The target was a nucleolar protein NOP52 variant from the fungal order Hypocreales, and the sequence used may be just one domain of it.

Target sequence: MAATALPFIRNLASSNSKLRTQSISTLESYLSTRQTLPRDEAQKLWTGLFYALWMSDRARAQQHLADRIASLAPPDAGLESWYASFWEVISRQWSSIDALRLDKFLLLVRRLLAAQVRWAVRSGEFGLVAGVLKC

Starting binder, a 78-residue minibinder: DDDDSERDRLKDLSDEDEELLMKILNELVSIIKSSKAFSRRSGSNGRASLLLAFFADFKDLDELFEFVLDIIIEDDKK

A model of the two together, with the target as the first chain:
């Protein structure tokens, strides 16, 4: 509905790693109660998370951050919107990823696909995974 | 050694888990084929470029198979 004005989203892209970490923790709490998640809101959250990973410099930190981001999820009722929005945002941003950053975003994509497969396994709703990827 | 490990893991799968593995793999292969066809018609689709780059990051279809199998086996351990 309304565009989110949540201040923690701006801090996801901060050059200050402490602010990024705090913002991810806030986002985790925010998501945990969102039974419904509008696609435009989910895309803004994913854009912030995209830049949080973009700003991460060190390989070990990148792995931990990718794992942390992939573990973020609303309740299952919101997962279709959440994962569809991930693929929309990463697809839209894909051409902007330079060679130096490619590996960390490939890692994130692998982790997010794993999360979707886990969702399909526990739900038995296999077609939702494929439908999300094709959109 | 890798061949023996793969066979042992397959032996432990239930019929339901084996069916699930094949359904997921078939969907992923379908997406790869669709991405290749779409990319030939349009060079500007970010989704197709992403998916082709992502699946090219797997060494071969065996690695993709192990990726899905690991997830299913991990779920069974719960």
């Amino acid at each position: 509905m309304a565009a989110t004005a949540l201040p923690f989203i701006r801090n996801l892209a901060s050059s200050n790693s402490k602010l990024r970490t705090q913002s991810i923790s806030t986002l985790e709490s925010y998501l945990s109660t969102r039974q419904t998640l509008p696609r435009d809101e989910a895309q803004k959250l994913w854009t912030g998370l995209f830049y949080a990973l973009w700003m991460s410099d060190r390989a070990r930190a990148q792995q931990h951050l990718a794992d942390r981001i992939a573990s973020l999820a609303p309740p299952d009722a919101g997962l279709e919107s959440w994962y569809a929005s991930f693929w929309e945002v990463i697809s839209r941003q894909w051409s902007s990823i330079d060679a130096l950053r490619l590996d960390k975003f490939l890692l994130l994509v692998r982790r997010l696909l794993a999360a979707q497969v886990r969702w399909a396994v526990r739900s038995g709703e296999f077609g939702l995974v494929a439908g999300v990827l094709k959109c | 050694d890798d061949d023996d490990s793969e066979r042992d893991r397959l032996k432990d799968l239930s019929d339901e888990d084996e069916e699930l593995l094949m359904k997921i793999l078939n969907e992923l292969v379908s997406i790869i084929k669709s991405s290749k066809a779409f990319s030939r018609r349009s060079g500007s689709n970010g989704r197709a470029s992403l998916l082709l780059a992502f699946f090219a990051d797997f060494k071969d279809l065996d690695e993709l198979f192990e990726f899905v199998l690991d997830i299913i086996i991990e779920d069974d351990k719960k």

The site was a largely helical, hydrophobic surface that included the target's W87, W94, L106, L113, V117 and V121, with charged groups such as E88, R110 and R118 alongside. The binder met it with its second, third and fourth helices. All structures and binding effects described here came from computational prediction, not from experiments. Each round made one replacement in the binder and compared it with the reference, the best design up to that point.

Round 1 tried D57→Q in the binder's third helix, where the aspartate lay against the target's L106 and formed a salt bridge with R110. Computed binding went up, and this design became the reference. Q57 kept L106 but gave up the salt bridge, while the binder's F54 gained L106 and its F55 gained L113. Salt bridges from the binder's E63 and E74 also disappeared, as did D75's contact with the target's V121. A neutral amide may have suited the hydrophobic surroundings better than a carboxylate.

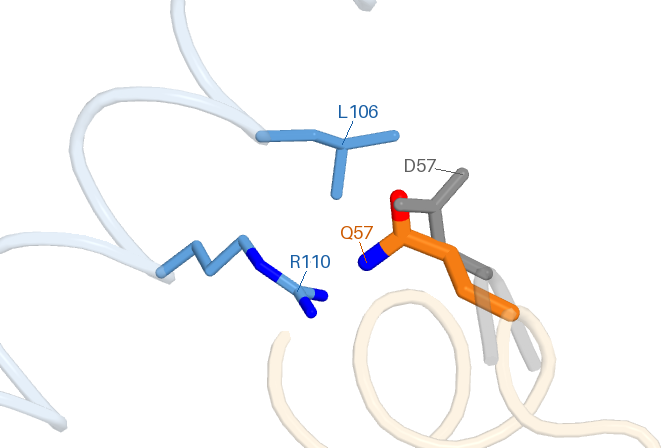
D57→Q beside the target's L106 and R110, with the old side chain in gray, the new one in orange and target residues in blue. These views use one predicted model apiece and draw its polar contacts as dashes; the description keeps to bonds found in a majority of the models.

Round 2 made I73→N in the fourth helix, at a residue with no consistent target contact. The variant was a far poorer predicted binder and was dropped. It had no reliable bound arrangement. Interface contacts did not explain this, though asparagine may have weakened the helix or the binder's own packing.

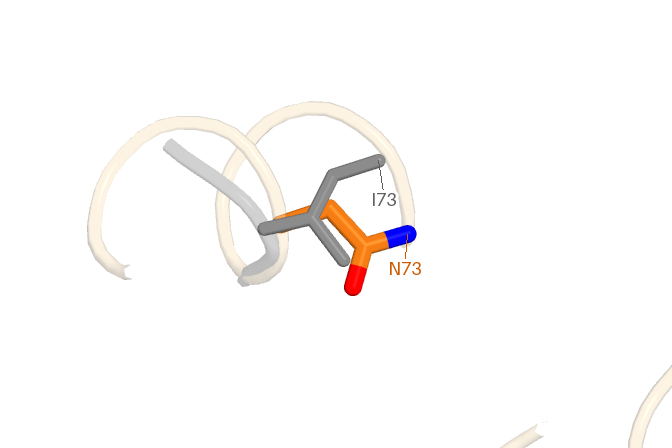
I73→N, with no target residue near enough to be drawn.

In round 3, Q57→F put an aromatic ring in place of the glutamine touching the target's L106. This was predicted to be very harmful, so Q57 stayed. The binder could no longer be placed with confidence. A leucine neighbor can look like an invitation to add hydrophobic bulk, but the rigid ring may not have fitted.

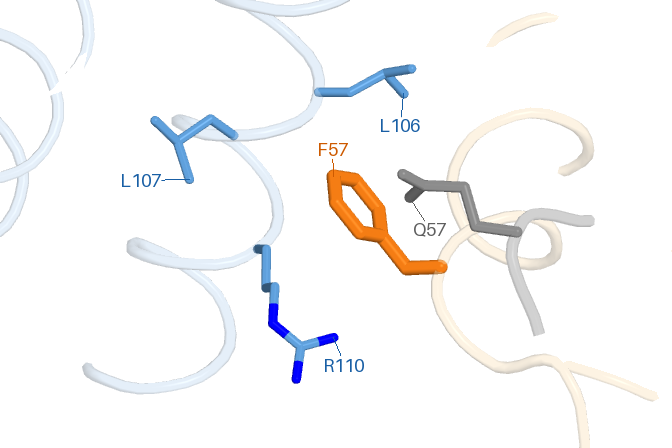
Q57→F near the target's L106, L107 and R110.

Round 4 tested I71→L, at a fourth-helix residue resting on the target's A114 and V117. Computed binding fell steeply, and the isoleucine was retained. No dependable complex emerged. The two side chains have the same size but branch at different carbons, which suggested that shape mattered here as well as hydrophobicity.

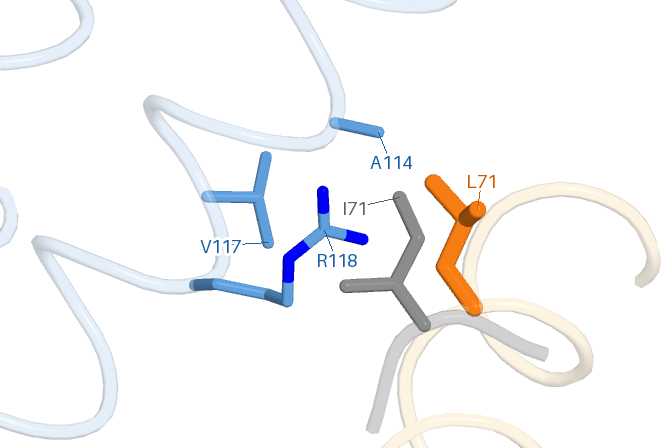
I71→L by the target's A114, V117 and R118, with the variant overlaid on the earlier design's pose.

Round 5 brought Q57→R, placing a positive charge where glutamine met the target's L106. The modelled interaction became much weaker, and the reference was unchanged. The binder's position was left uncertain. Arginine may have been too long, or unwelcome near the target's positive R110.

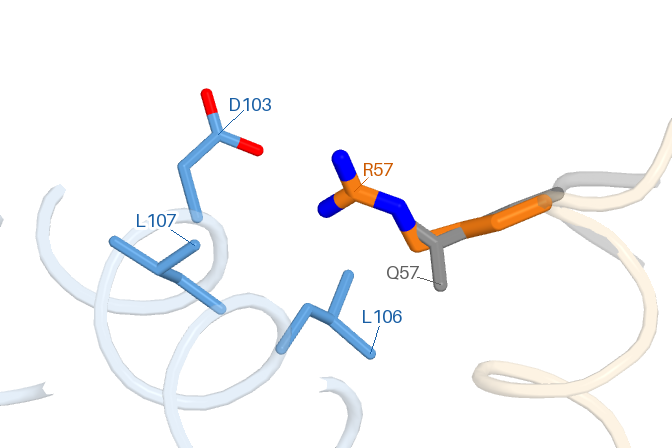
Q57→R with the target's D103, L106 and L107.

Round 6 made S49→G in the third helix, where the serine only grazed the target's W94. The result was a poorer predicted binder and was set aside. Glycine still grazed W94, but the binder's I24, L28 and F54 lost contact with the target's F126, L113 and L106, respectively. Glycine makes helices more flexible, which could explain losses so far from the replacement.

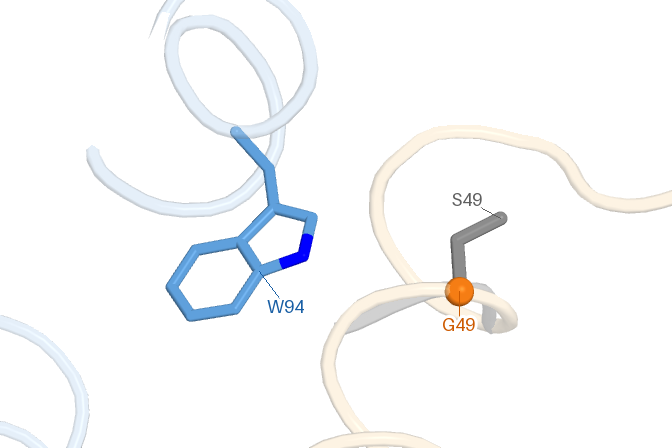
S49→G next to the target's W94.

Round 7 tried R47→I. This third-helix arginine lay against the target's W87, S91 and C135, formed a salt bridge with E88, and hydrogen-bonded to S91 and the backbone of V132 and K134. The replacement was predicted to be severely harmful and was not kept. No convincing complex formed, probably because a short hydrocarbon side chain offered neither arginine's reach nor its polar bonds.

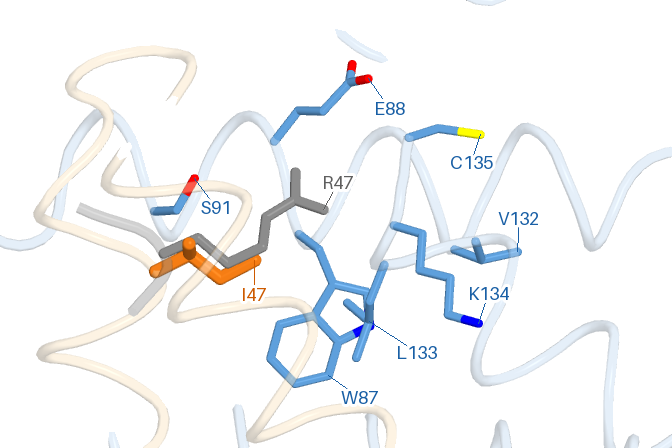
R47→I among the target's W87, E88, S91 and V132 to C135.

In round 8, E27→H altered a second-helix residue that touched the target's A130. Computed binding dropped sharply, so the glutamate remained. The variant found no well-defined placement. That modest contact hardly explained the result, although losing a negative charge near the target's K134, or a good helix-forming residue, may have contributed.

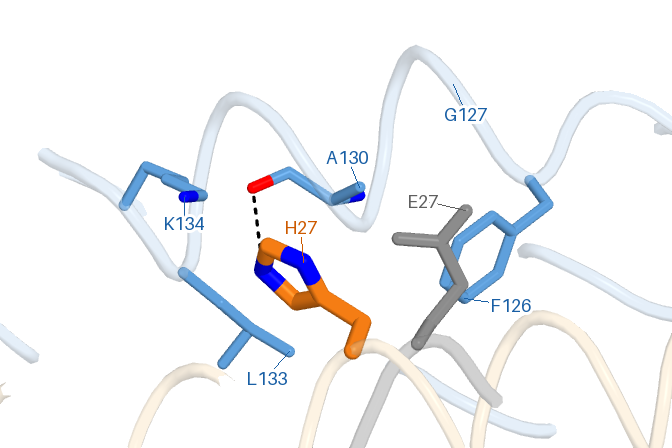
E27→H near the target's F126, A130 and K134.

Round 9 tested R47→W, exchanging the arginine and its bonds to the target's E88, S91 and nearby backbone for a large ring. The modelled interaction was far weaker, and R47 was retained. Tryptophan touched W87 and S91 but reproduced none of the polar bonds. The binder's Q57 gained the target's R110, while its L28 and F55 lost L113 and its F54 lost L106. As with isoleucine, hydrophobic surface seemed unable to stand in for arginine's polar tip.

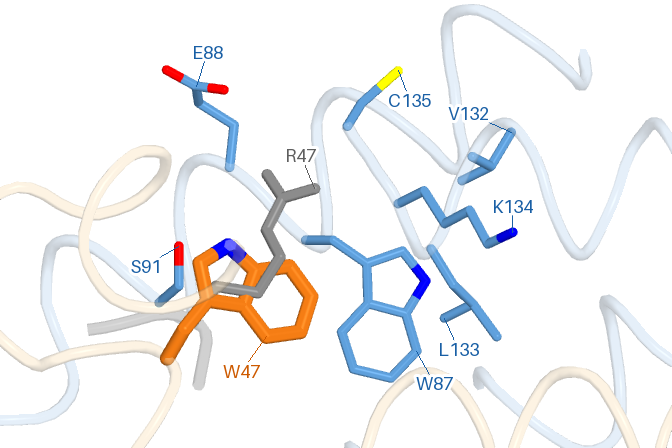
R47→W among the target's W87, E88, S91 and V132 to C135.

Round 10 introduced A53→N, at a third-helix alanine lying against the target's W94. This gave a much poorer predicted binder, which was discarded. Asparagine kept the contact and even hydrogen-bonded to W94, but the binder's R47 lost both W87 and its hydrogen bond to S91, and its L28 lost L113. The larger side chain may have shifted the helix, costing more than the new bond returned.

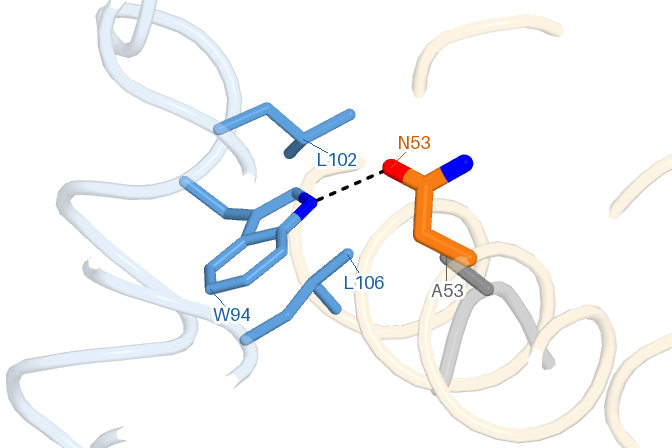
A53→N beside the target's W94, L102 and L106.

Round 11 made F54→Q, where the third-helix phenylalanine nestled among the target's L106, V109, R110 and L113. Computed binding went down a long way, and F54 stayed. No trustworthy bound structure resulted. A polar amide probably could not fill the mostly hydrophobic space that the ring had occupied.

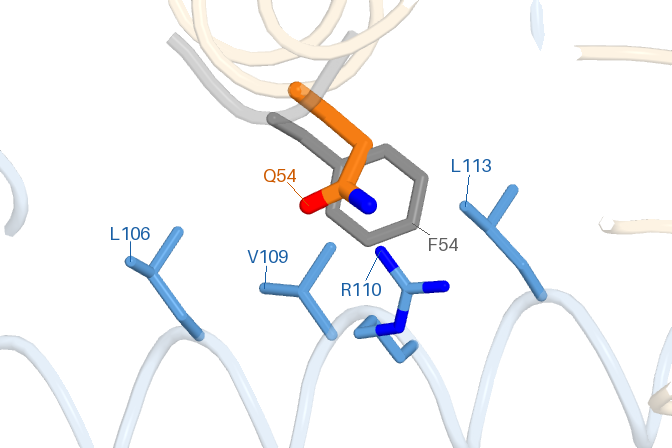
F54→Q amid the target's L106, V109, R110 and L113.

In round 12, N45→L changed a loop residue just before the third helix that only brushed the target's C135. It was predicted to be strongly harmful, leaving the reference as it was. The binder had no clear position on the target. So faint a contact offered little explanation, but asparagine often supports turns and helix starts in ways leucine cannot.

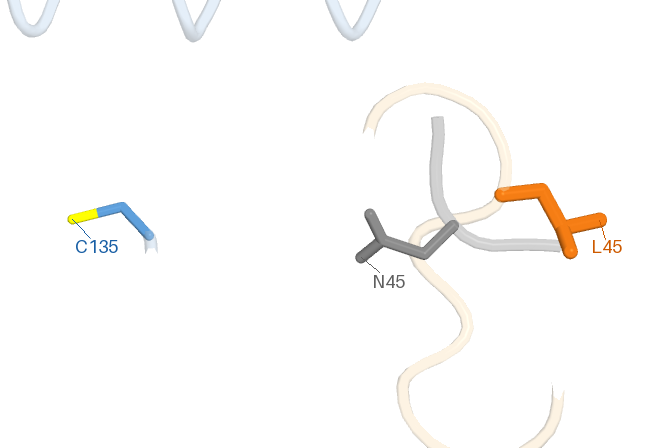
N45→L near the target's C135.

Round 13 tried Q57→E, giving the side chain on the target's L106 a negative charge with almost no change in shape. The modelled interaction weakened greatly, so glutamine was kept. E57 still touched L106 but formed no salt bridge with R110, and the binder's F54 lost L106. Together with the aspartate, arginine and phenylalanine results, this suggested a preference for a neutral side chain of moderate size.

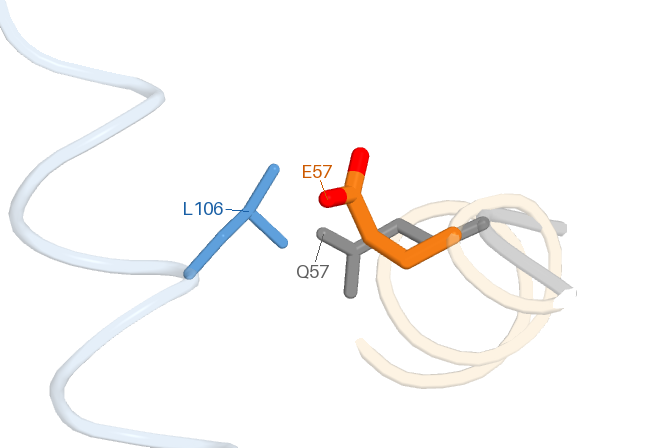
Q57→E against the target's L106.

Round 14 made D75→E, lengthening a fourth-helix residue that had no stable target contact in the reference. The variant was a better predicted binder and became the new reference, with Q57 carried forward. E75 rested on the target's R118 and V121, and the binder's L20, E27 and I72 gained A120, F126 and V121, respectively. Meanwhile the binder's R47 lost its salt bridge with E88, its F54 lost L106 and its F55 lost L113. Glutamate's longer reach and greater liking for helices may have seated this end of the binder more closely.

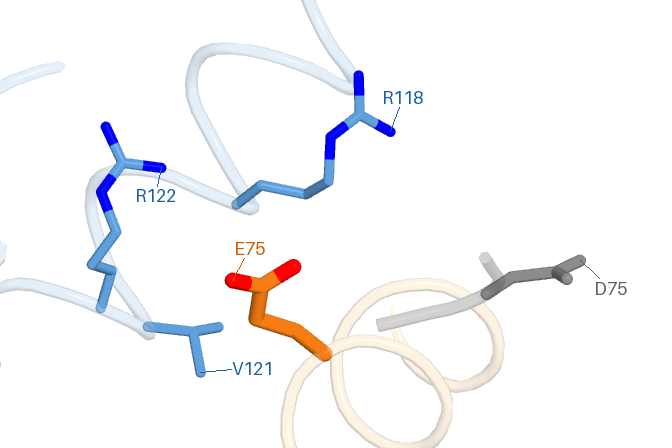
D75→E near the target's R118, V121 and R122, with the old binder overlaid on the new pose.

Round 15 tested F67→L, at a fourth-helix ring lying on the target's R110 and L113. Computed binding declined heavily, and the phenylalanine was kept. Leucine only skimmed R110, and the binder's L20, L50 and I72 lost the target's A120, I90 and V121, respectively. The smaller side chain apparently could not span the gap, loosening the fit elsewhere.

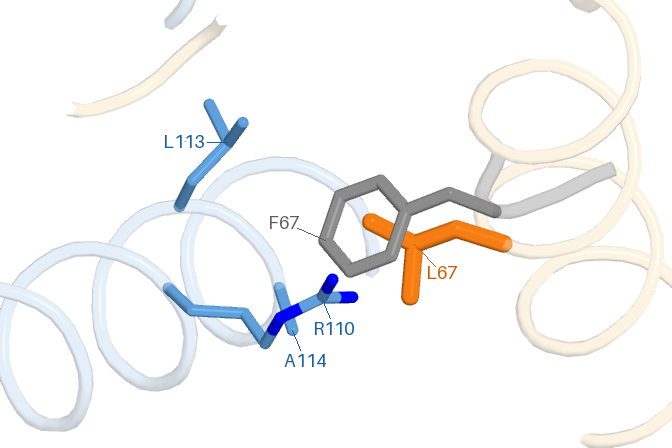
F67→L by the target's R110, L113 and A114.

In round 16, L50→R replaced a third-helix leucine lodged among the target's W87, I90, W94 and V109. The change was predicted to be highly harmful and was rejected. No credible complex was obtained. This hydrophobic pocket was likely a poor place to bury a long, charged side chain.

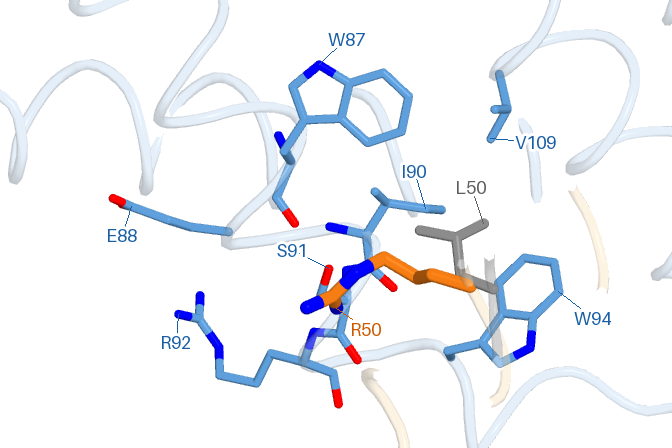
L50→R among the target's W87, I90, W94 and V109, with the variant overlaid on the earlier design's pose.

Round 17 tried L50→Q, an uncharged substitute for the same leucine between the target's W87, I90, W94 and V109. It was a far poorer predicted binder, so L50 remained. The binder's placement was again unresolved, suggesting that the pocket disfavored polar groups even without a charge.

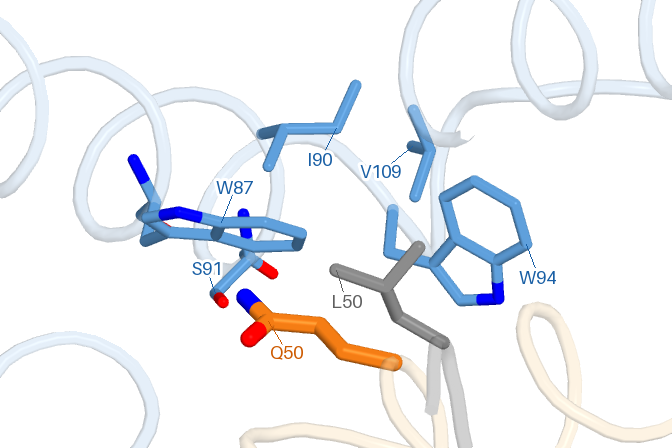
L50→Q among the target's W87, I90, W94 and V109, with the variant overlaid on the earlier design's pose.

Round 18 made D76→R near the end of the fourth helix, where the aspartate scarcely reached the target's V121. The modelled interaction got stronger, and R76 joined Q57 and E75 in the new reference. Arginine settled against V121, with no other contact changes. Its long hydrocarbon stem probably covered the valine better, and its charge may have eased repulsion within this acidic stretch of the binder.

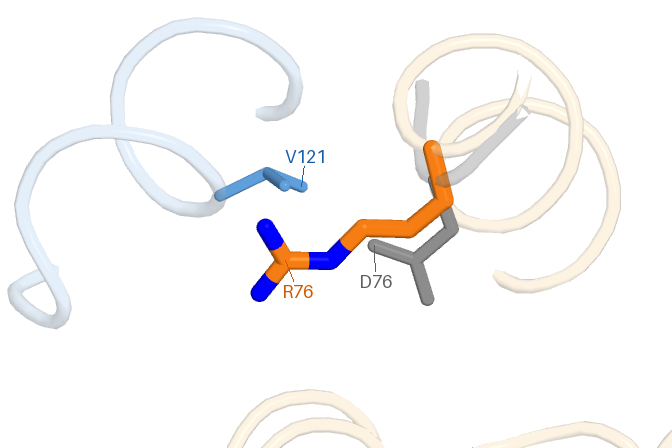
D76→R beside the target's V121.

Round 19 tested L50→V, shortening the leucine that touched the target's W87, I90, W94 and V109. Computed binding went down, and the reference stood. Valine kept I90, W94 and V109 but lost W87, which the binder's L51 picked up. The penalty was milder than with arginine or glutamine, consistent with a pocket that needed hydrophobic character and was filled better by leucine.

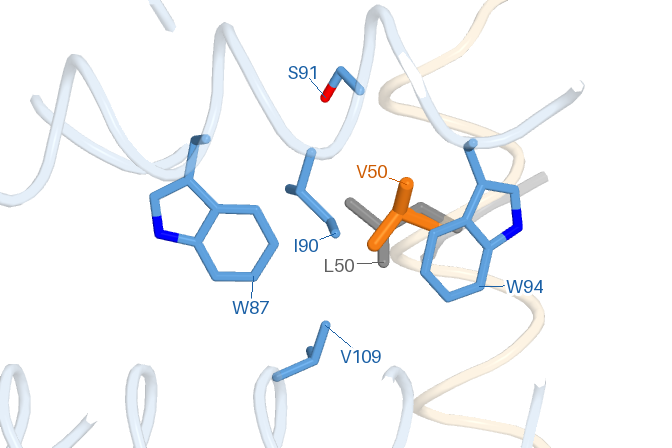
L50→V among the target's W87, I90, W94 and V109.

The best design overall was the one from round 18, carrying D57→Q, D75→E and D76→R. It was a far better predicted binder than the start, and its interface was modelled with confidence.

Final binder: DDDDSERDRLKDLSDEDEELLMKILNELVSIIKSSKAFSRRSGSNGRASLLLAFFAQFKDLDELFEFVLDIIIEERKK

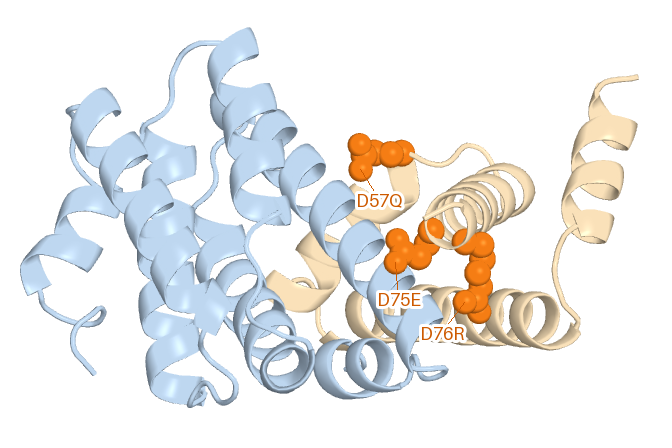
The whole final complex, with the target in pale blue, the binder in pale orange and side chains that differ from the start as orange spheres.

Against this target, the predictions favored a closely fitted hydrophobic center. It came from the binder's L50 in the target's W87, I90, W94 and V109 pocket, F54 and F67 around R110 and L113, and I71 on A114 and V117. The binder's L20, I24, L28 and I31 extended that surface but were never varied. Position 47 did best as arginine, which in the final model hydrogen-bonded to the backbone of the target's K134. Around the center, the predictions preferred a small alanine at 53, neutral glutamine at 57, glutamate at 27, and the longer E75 and R76 reaching the target's V121.

They disfavored polar, smaller or differently branched side chains in the center, hydrophobic substitutes at 47, and charge or an aromatic ring at 57. They also argued for leaving the binder's N45, S49 and I73 alone, despite little or no target contact. Salt bridges and added hydrogen bonds were unreliable guides, since predicted binding improved as salt bridges were lost and fell when a new hydrogen bond came with disturbed packing.